# Side-chain substitutions in a minibinder for phosphopantetheine adenylyltransferase

The target was phosphopantetheine adenylyltransferase from Mycoplasmatota, an enzyme of coenzyme A biosynthesis. Its binding site comprised a helical face and neighboring strands and loops, and the binder was a 70-residue miniprotein.

Target sequence: MKKAIYVGSFDPIHNGHMKVLKKALGLFDEIIVIIANNDFKKNQGNLDERFEQVKRKVEEEKFKNVSIYILEEKYLATWAKENNITYLVRSARNNTDFKYELDLAKLNKEINPDLETILIIPDSEDLEYSSSKFRNFKIDKNK

Starting binder: QRRFASRRLRRIFDREYRDEFREFAREYLKKKRGIEVGLDDDEFEERFAAFTADELRDAGLDFLEYRYLD

Predicted complex (target, then binder):
Amino acid sequence: MKKAIYVGSFDPIHNGHMKVLKKALGLFDEIIVIIANNDFKKNQGNLDERFEQVKRKVEEEKFKNVSIYILEEKYLATWAKENNITYLVRSARNNTDFKYELDLAKLNKEINPDLETILIIPDSEDLEYSSSKFRNFKIDKNK
Amino acid sequence: QRRFASRRLRRIFDREYRDEFREFAREYLKKKRGIEVGLDDDEFEERFAAFTADELRDAGLDFLEYRYLD
């Protein structure tokens, strides 16, 4: 039984996340969706609201074998080590994303050498999805 | 001082993220260490140079997640 983590801020969760999750469910038997909090980000959505949004999206898509956790005060690589999960799913839309994902994967391995990162490439029509782009659009409209 | 375990990590951050990571590291010192670095760049540079490999890794993770995690 193969498990993987799919981590993100999901602030908010969007269709791009859901399509990546669907692809991950084609590769793994179980996906643990981890909602990560970052103390340095301003204007973060409430963690419980993000959890309920993710839960609702998973239910709407009728995805099975998905669990949802909130991660607040522990690095993901440490959590994965403690829970004996060795696969992390991420996605990269472009070369800029790939650079960050490579560096993130290297740092995660400094904590947990057994954690392997799998990069899912989104479909071409989905390359424009971003939680930060979605939030920034709202901010600009309120000028 | 010697930062042997951090050589690879420093190269990533000094070369690829340089000013962005250094600006983040000021907030990291304030929020995670309770150290408010004033406008004196020399004090910041001394504290930043003293990061252990573990501290650099942790600050790097927080930075990348702050900057990038969607």
């Amino acid at each position: 039984m193969k498990k993987a983590i799919y981590v993100g801020s999901f602030d908010p969760i969007h269709n791009g996340h859901m399509k990546v999750l669907k692809k991950a469910l084609g590769l793994f038997d179980e996906i643990i969706v981890i909602i990560a909090n970052n103390d340095f980000k301003k204007n973060q959505g409430n963690l419980d609201e993000r959890f309920e949004q993710v839960k609702r999206k998973v239910e709407e898509e009728k995805f099975k074998n998905v669990s949802i956790y909130i991660l607040e005060e522990k690095y993901l690589a440490t959590w994965a080590k403690e829970n004996n999960i060795t696969y992390l799913v991420r996605s990269a839309r472009n070369n800029t994303d790939f650079k960050y994902e490579l560096d993130l994967a290297k740092l995660n391995k400094e904590i947990n050498p057994d954690l392997e990162t799998i990069l899912i490439i989104p479909d071409s029509e989905d390359l424009e999805y971003s939680s930060s782009k979605f939030r920034n659009f709202k901010i600009d409209k309120n000028k | 001082q010697r930062r042997f375990a951090s050589r690879r990590l420093r190269r990533i951050f000094d070369r690829e993220y340089r000013d962005e990571f250094r600006e983040f590291a000021r907030e990291y010192l304030k929020k995670k260490r309770g150290i408010e670095v004033g406008l004196d760049d020399d004090e910041f540079e001394e504290r930043f140079a003293a990061f252990t490999a573990d501290e650099l890794r942790d600050a790097g993770l927080d930075f990348l997640e702050y900057r990038y995690l969607d």

All structures and outcomes described here were computed, and none was measured experimentally. Each variant was compared with the parent sequence, meaning the best design up to that point.

## D58E/L64F

D58E/L64F was predicted to diminish binding sharply. Both positions lay in the binder's fourth helix, where D58 had hydrogen-bonded through its backbone to target Y75, and L64 had rested against target Y100, D103 and L104. The variant had no reliable placement, and either enlarged side chain could have been responsible.

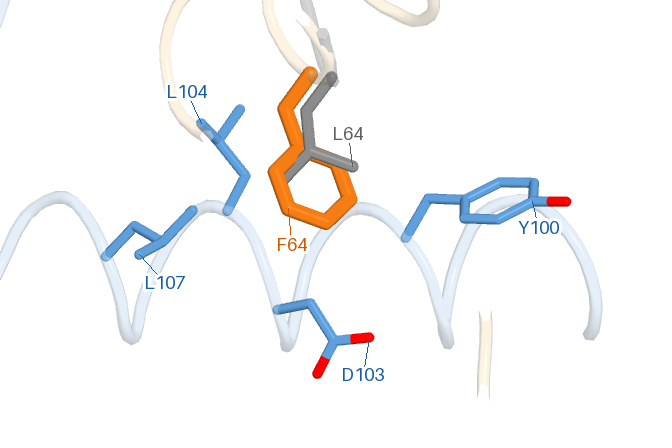
L64F near target Y100, D103, L104 and L107, with the old side chain gray, the new one orange and target residues blue. Each close-up shows one of several predicted models, with close polar atoms joined by dashes; only those that persist from model to model count as bonds in the text.

## D70Q

The predicted effect of D70Q was negative. The binder's terminal aspartate had hydrogen-bonded to target S9, F10, H14 and H17, largely through its backbone. The longer, neutral glutamine gave no dependable pose, leaving the cause uncertain.

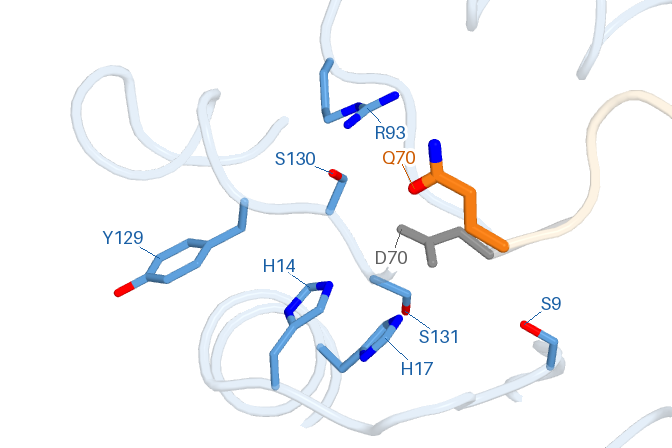
D70Q beside target S9, H14 and H17.

## L61I/L69F

L61I/L69F outperformed the parent sequence in silico. In the fourth helix, isoleucine 61 kept leucine's contacts with target Y75 and L107 but exchanged I111 for L104. In the terminal loop, L69 had packed against target G8, whereas phenylalanine also reached V7, A36, R90 and L104. The ring plausibly filled this largely nonpolar pocket better, although neither substitution was tested alone. Both were carried forward.

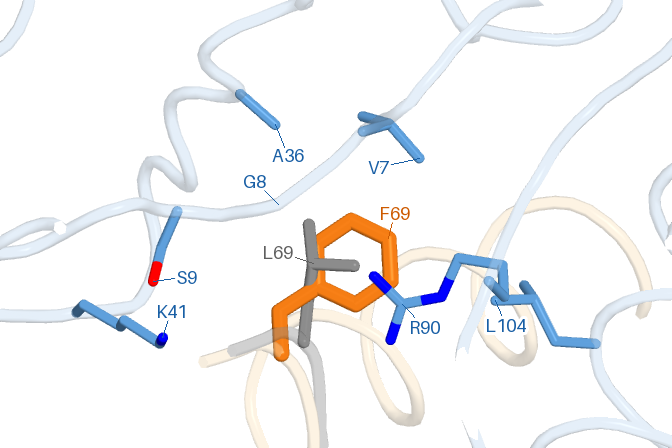
L69F among target V7, G8, A36, R90 and L104.

## I61T

I61T was expected to reduce affinity greatly. Isoleucine had lain against target Y75, L104 and L107, and with threonine the binder could not be placed confidently. A smaller, hydroxyl-bearing side chain probably suited this hydrophobic patch poorly.

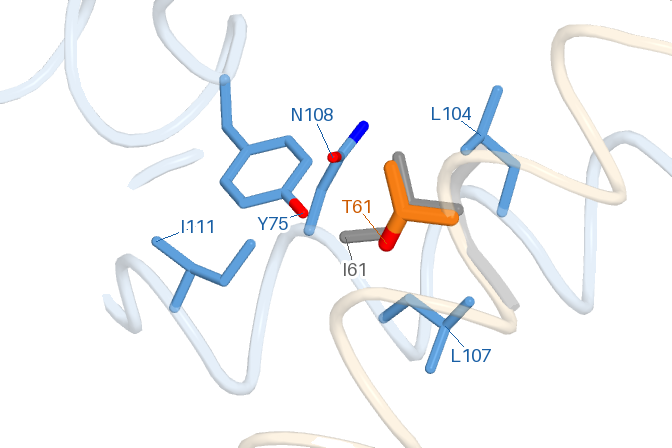
I61T near target Y75, L104 and L107.

## E16Y/L64N

E16Y/L64N was predicted to be very harmful. E16, in the binder's first helix, had only grazed target K99, while L64 had packed against target D103 and L104. No trustworthy complex emerged, and this pair alone could not distinguish the two effects.

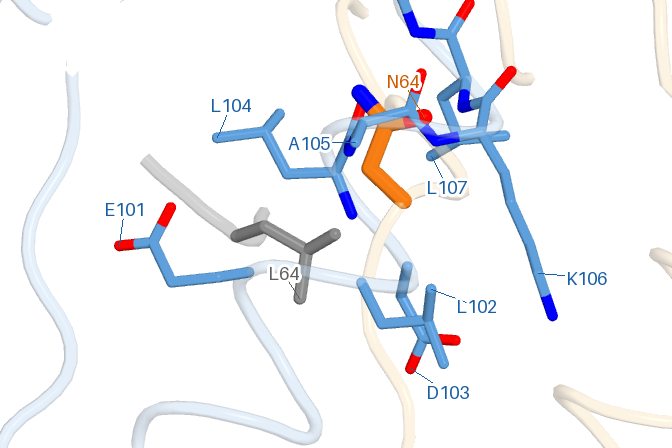
L64N near target D103, L104 and L107, with the variant superimposed on the earlier design's pose.

## Y17N/D62F

Y17N/D62F underperformed by a wide margin in silico. In the first helix, asparagine 17 kept a hydrogen bond to target D103 and added one to Y100, while its packing shifted from D103 to Y100. In the fourth helix, phenylalanine 62 still touched target F40 but lost aspartate's contacts with Y75. Binder D58 also lost its hydrogen bond to that tyrosine. New contacts elsewhere apparently did not compensate, and neither substitution could be singled out.

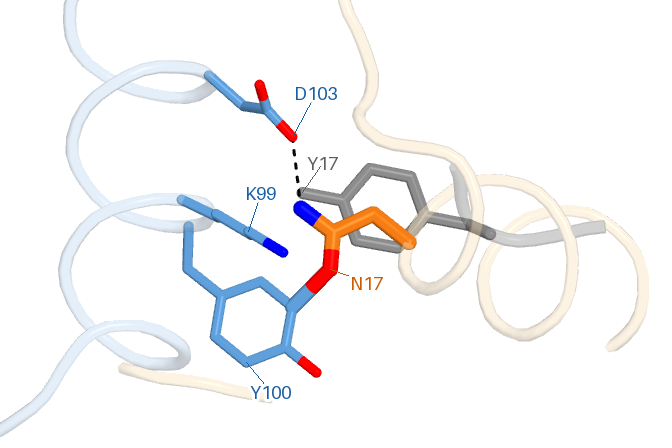
Y17N beside target K99, Y100 and D103.

## Y68N/D70T

For Y68N/D70T, the predicted effect was strongly negative. Binder Y68, ending the fourth helix, had packed against target Y100, and D70 had hydrogen-bonded to target S9, F10 and H14. Either the missing ring or the altered terminus might explain why no convincing pose was found.

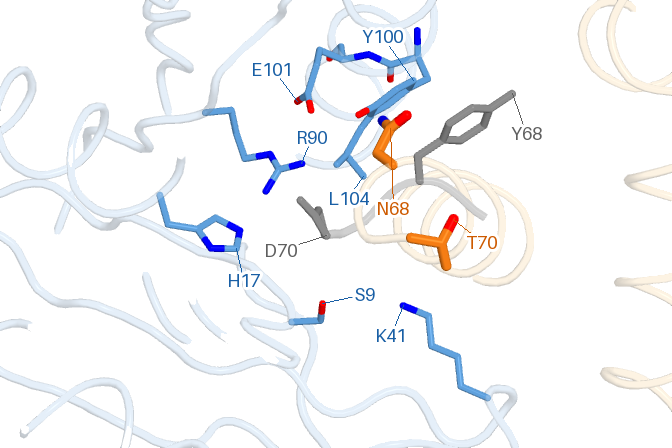
Y68N/D70T near target S9, H17, Y100 and L104, with the variant overlaid on the earlier design's pose.

## L64N

L64N alone was predicted to diminish binding severely, again without a credible pose. Leucine had covered target D103 and L104, and a polar amide probably could not replace that nonpolar surface. This substitution was thus sufficient to account for the E16Y/L64N result.

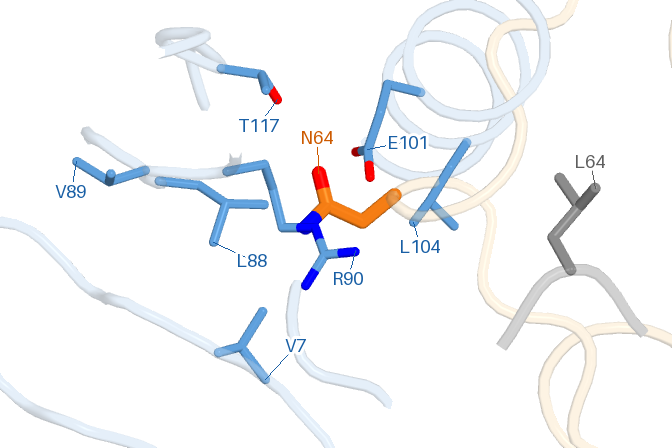
L64N with target R90, E101 and L104, the variant being superimposed on the earlier design's pose.

## L9A/D58E

L9A/D58E was predicted to be harmful. L9, in the binder's first helix, had brushed target L107 and E110, and alanine retained only the marginal L107 contact. Glutamate 58 still touched target Y75 but lost the backbone hydrogen bond, a possible cost despite a new salt bridge between binder R57 and target E110.

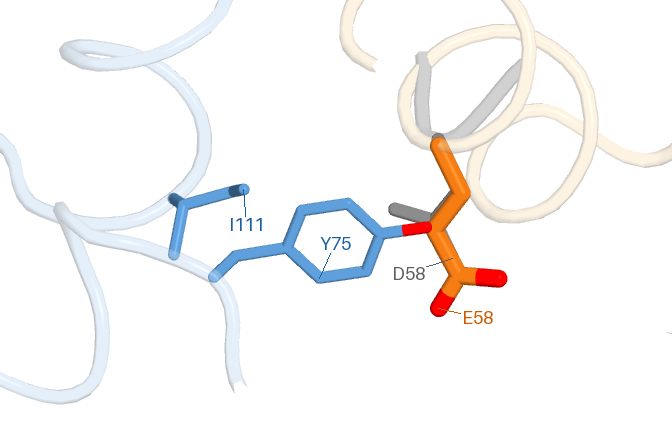
D58E beside target Y75 and I111.

## I12N/Y17D

I12N/Y17D was expected to reduce affinity markedly. In the first helix, I12 had scarcely met target D103, whereas Y17 had packed against it and formed a hydrogen bond. The variant's placement was unresolved. Repulsion between the new aspartate and D103 was a plausible cause, but was not isolated.

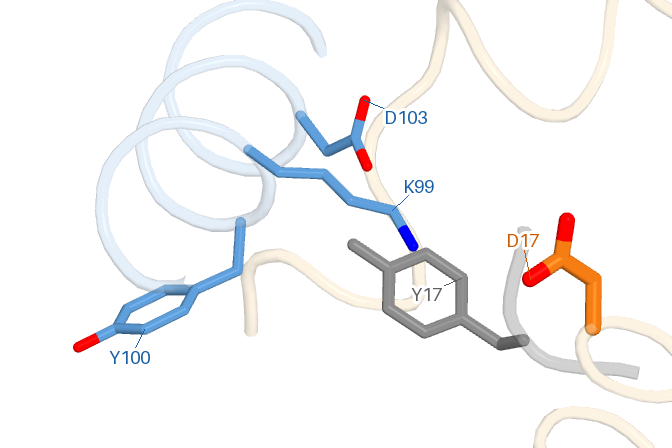
Y17D near target K99, Y100 and D103, with the variant overlaid on the earlier design's pose.

## D58E

By itself, D58E underperformed badly in silico. The backbone hydrogen bond to target Y75 again disappeared, binder F69 lost target L104, and binder D70 lost hydrogen bonds to target S9 and H14. With charge unchanged, the extra methylene may have disturbed how the binder sat. The contacts did not establish why L9A/D58E had fared less poorly.

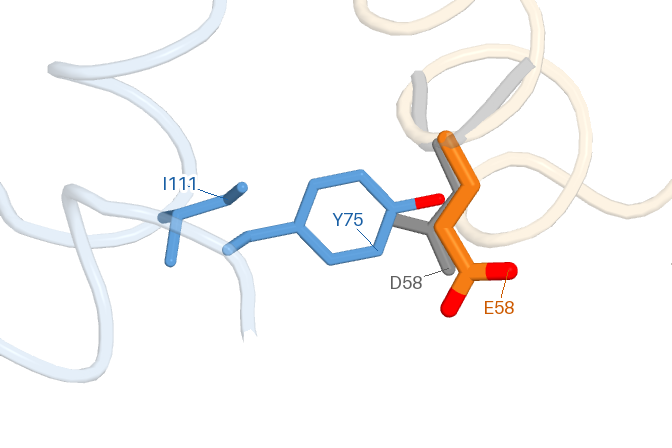
D58E next to target Y75 and I111.

## F69Y

F69Y was predicted to diminish binding. Tyrosine gained a hydrogen bond to target R90 and packing against S9 and K41, but gave up V7, A36 and L104. Its hydroxyl seemingly drew the ring away from the nonpolar part of the pocket.

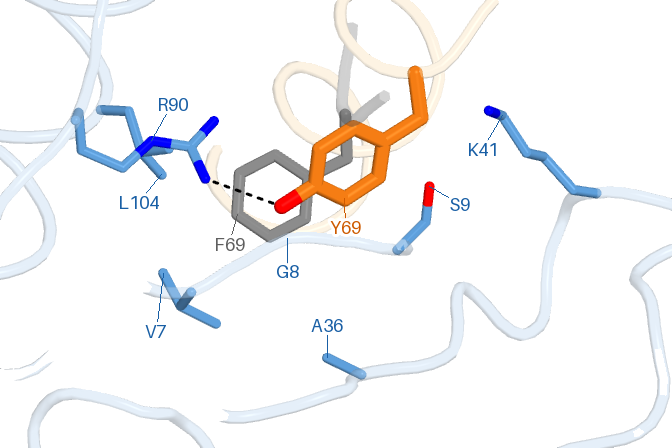
F69Y among target V7, A36, K41, R90 and L104.

## R8V/Y68L

R8V/Y68L was expected to enhance affinity. Position 8, in the binder's first helix, made no steady target contact with either side chain. Y68 had engaged only target Y100, whereas leucine lost a backbone hydrogen bond but nestled among D97, Y100, E101 and L104. This broader packing was the likelier explanation, although an indirect contribution from valine remained possible. Both substitutions joined the parent sequence.

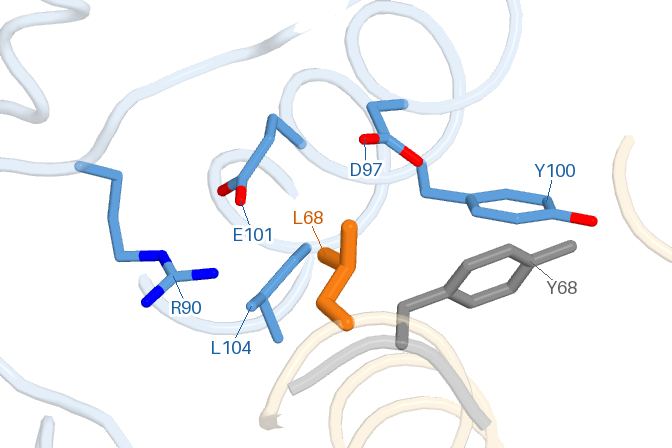
Y68L among target D97, Y100, E101 and L104.

## D62S

The predicted effect of D62S was positive. Serine kept the contact with target F40 but relinquished aspartate's packing and hydrogen bond with Y75. Meanwhile, binder Q1, R3 and F4 gained contacts with target P113, E110 and K106, respectively. The local contacts did not explain the gain, though a smaller side chain may have let the binder settle differently. D62S was retained.

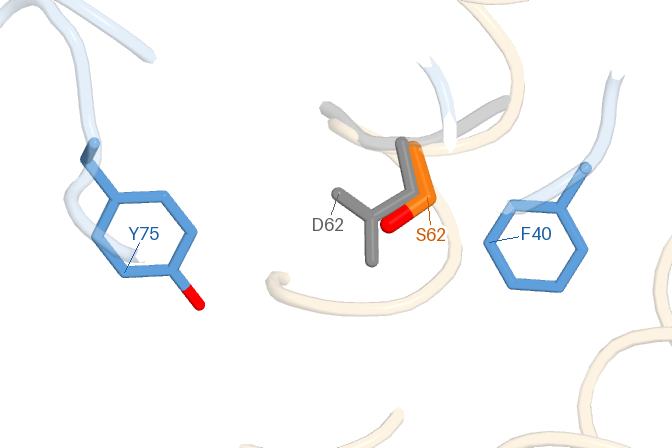
D62S beside target F40 and Y75.

## R57L

R57L underperformed the parent sequence in silico. From the fourth helix, leucine added packing against target L107 and I111 but could not keep arginine's salt bridge to E110. Binder Q1 and F4 also lost contacts. Charge pairing seemed more valuable here than added hydrophobic surface.

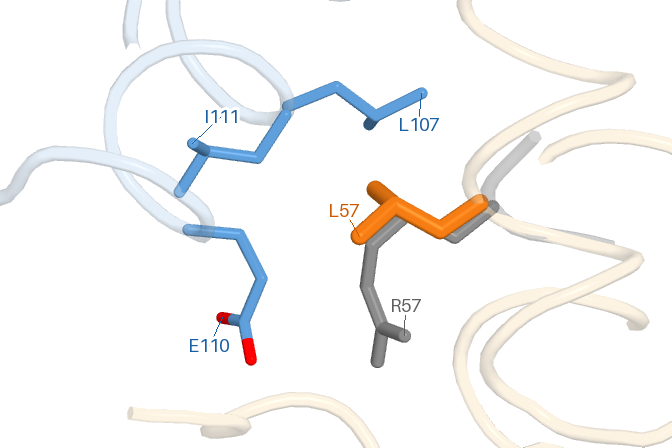
R57L near target L107, E110 and I111.

## D70Q

On the updated parent sequence, D70Q was again predicted to be harmful. Aspartate had only skimmed target S9, H17 and K41, and glutamine formed a backbone hydrogen bond to S9. However, binder Q1, R3 and F4 lost their contacts with target P113, E110 and K106, suggesting a cost far from the substitution.

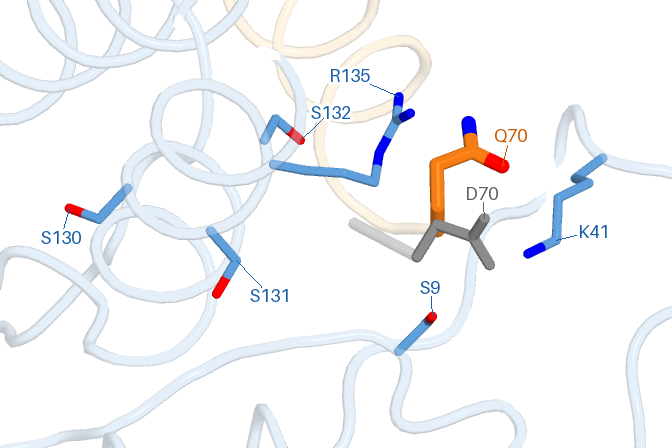
D70Q near target S9, K41 and S130.

## K31E/D70Q

K31E/D70Q was expected to reduce affinity. In the binder's second helix, glutamate 31 touched target F40 as lysine had. Glutamine 70 again bonded to target S9, and the same amino-terminal contacts vanished despite new packing by binder V8. The outcome resembled that of D70Q alone, so the charge reversal had no clear effect of its own.

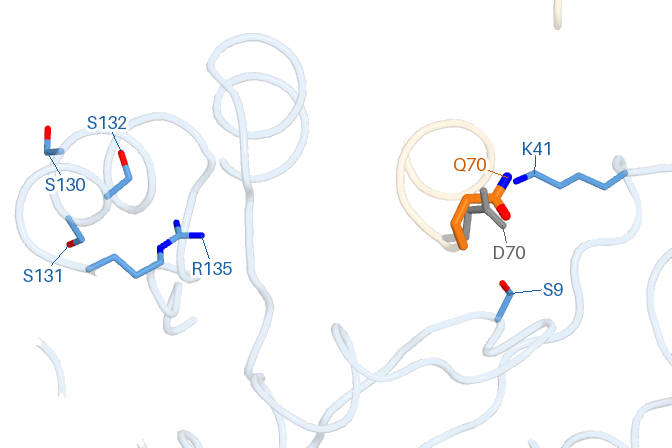
D70Q, from the paired variant, near target S9, K41 and S130.

## The resulting design

The best design carried R8V/L61I/D62S/Y68L/L69F. It far outperformed the starting binder in silico, and its interface was predicted with confidence.

Best binder: QRRFASRVLRRIFDREYRDEFREFAREYLKKKRGIEVGLDDDEFEERFAAFTADELRDAGISFLEYRLFD

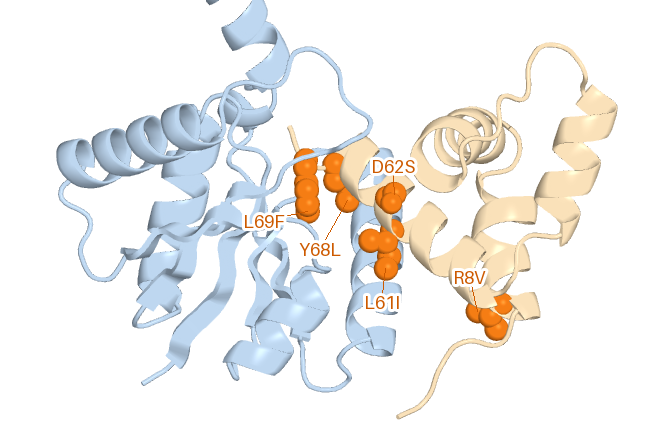
The whole complex, with the target pale blue, the binder pale orange and side chains that differ from the start as orange spheres.

## What the target favored

The predictions favored a hydrophobic interface built on the binder's fourth helix and terminal loop. Binder I61 covered target Y75 and L107, L64 and L68 packed around target Y100 and L104, and F69 filled the pocket at target V7, G8 and A36. Nearby, binder F24 and Y28, never varied, enclosed target F40.

Around this core, the predictions preferred arginine at binder position 57 to pair with target E110, aspartate at 58 beside target Y75, a small serine at 62, and aspartate at 70. Tyrosine at 17, bonded to target D103, was also worth keeping, although it was replaced only in paired substitutions.

The changes to avoid were polar side chains at 61 or 64, a ring hydroxyl at 69, leucine at 57, and the longer glutamate at 58 or glutamine at 70. New hydrogen bonds did not appear to repay lost nonpolar packing.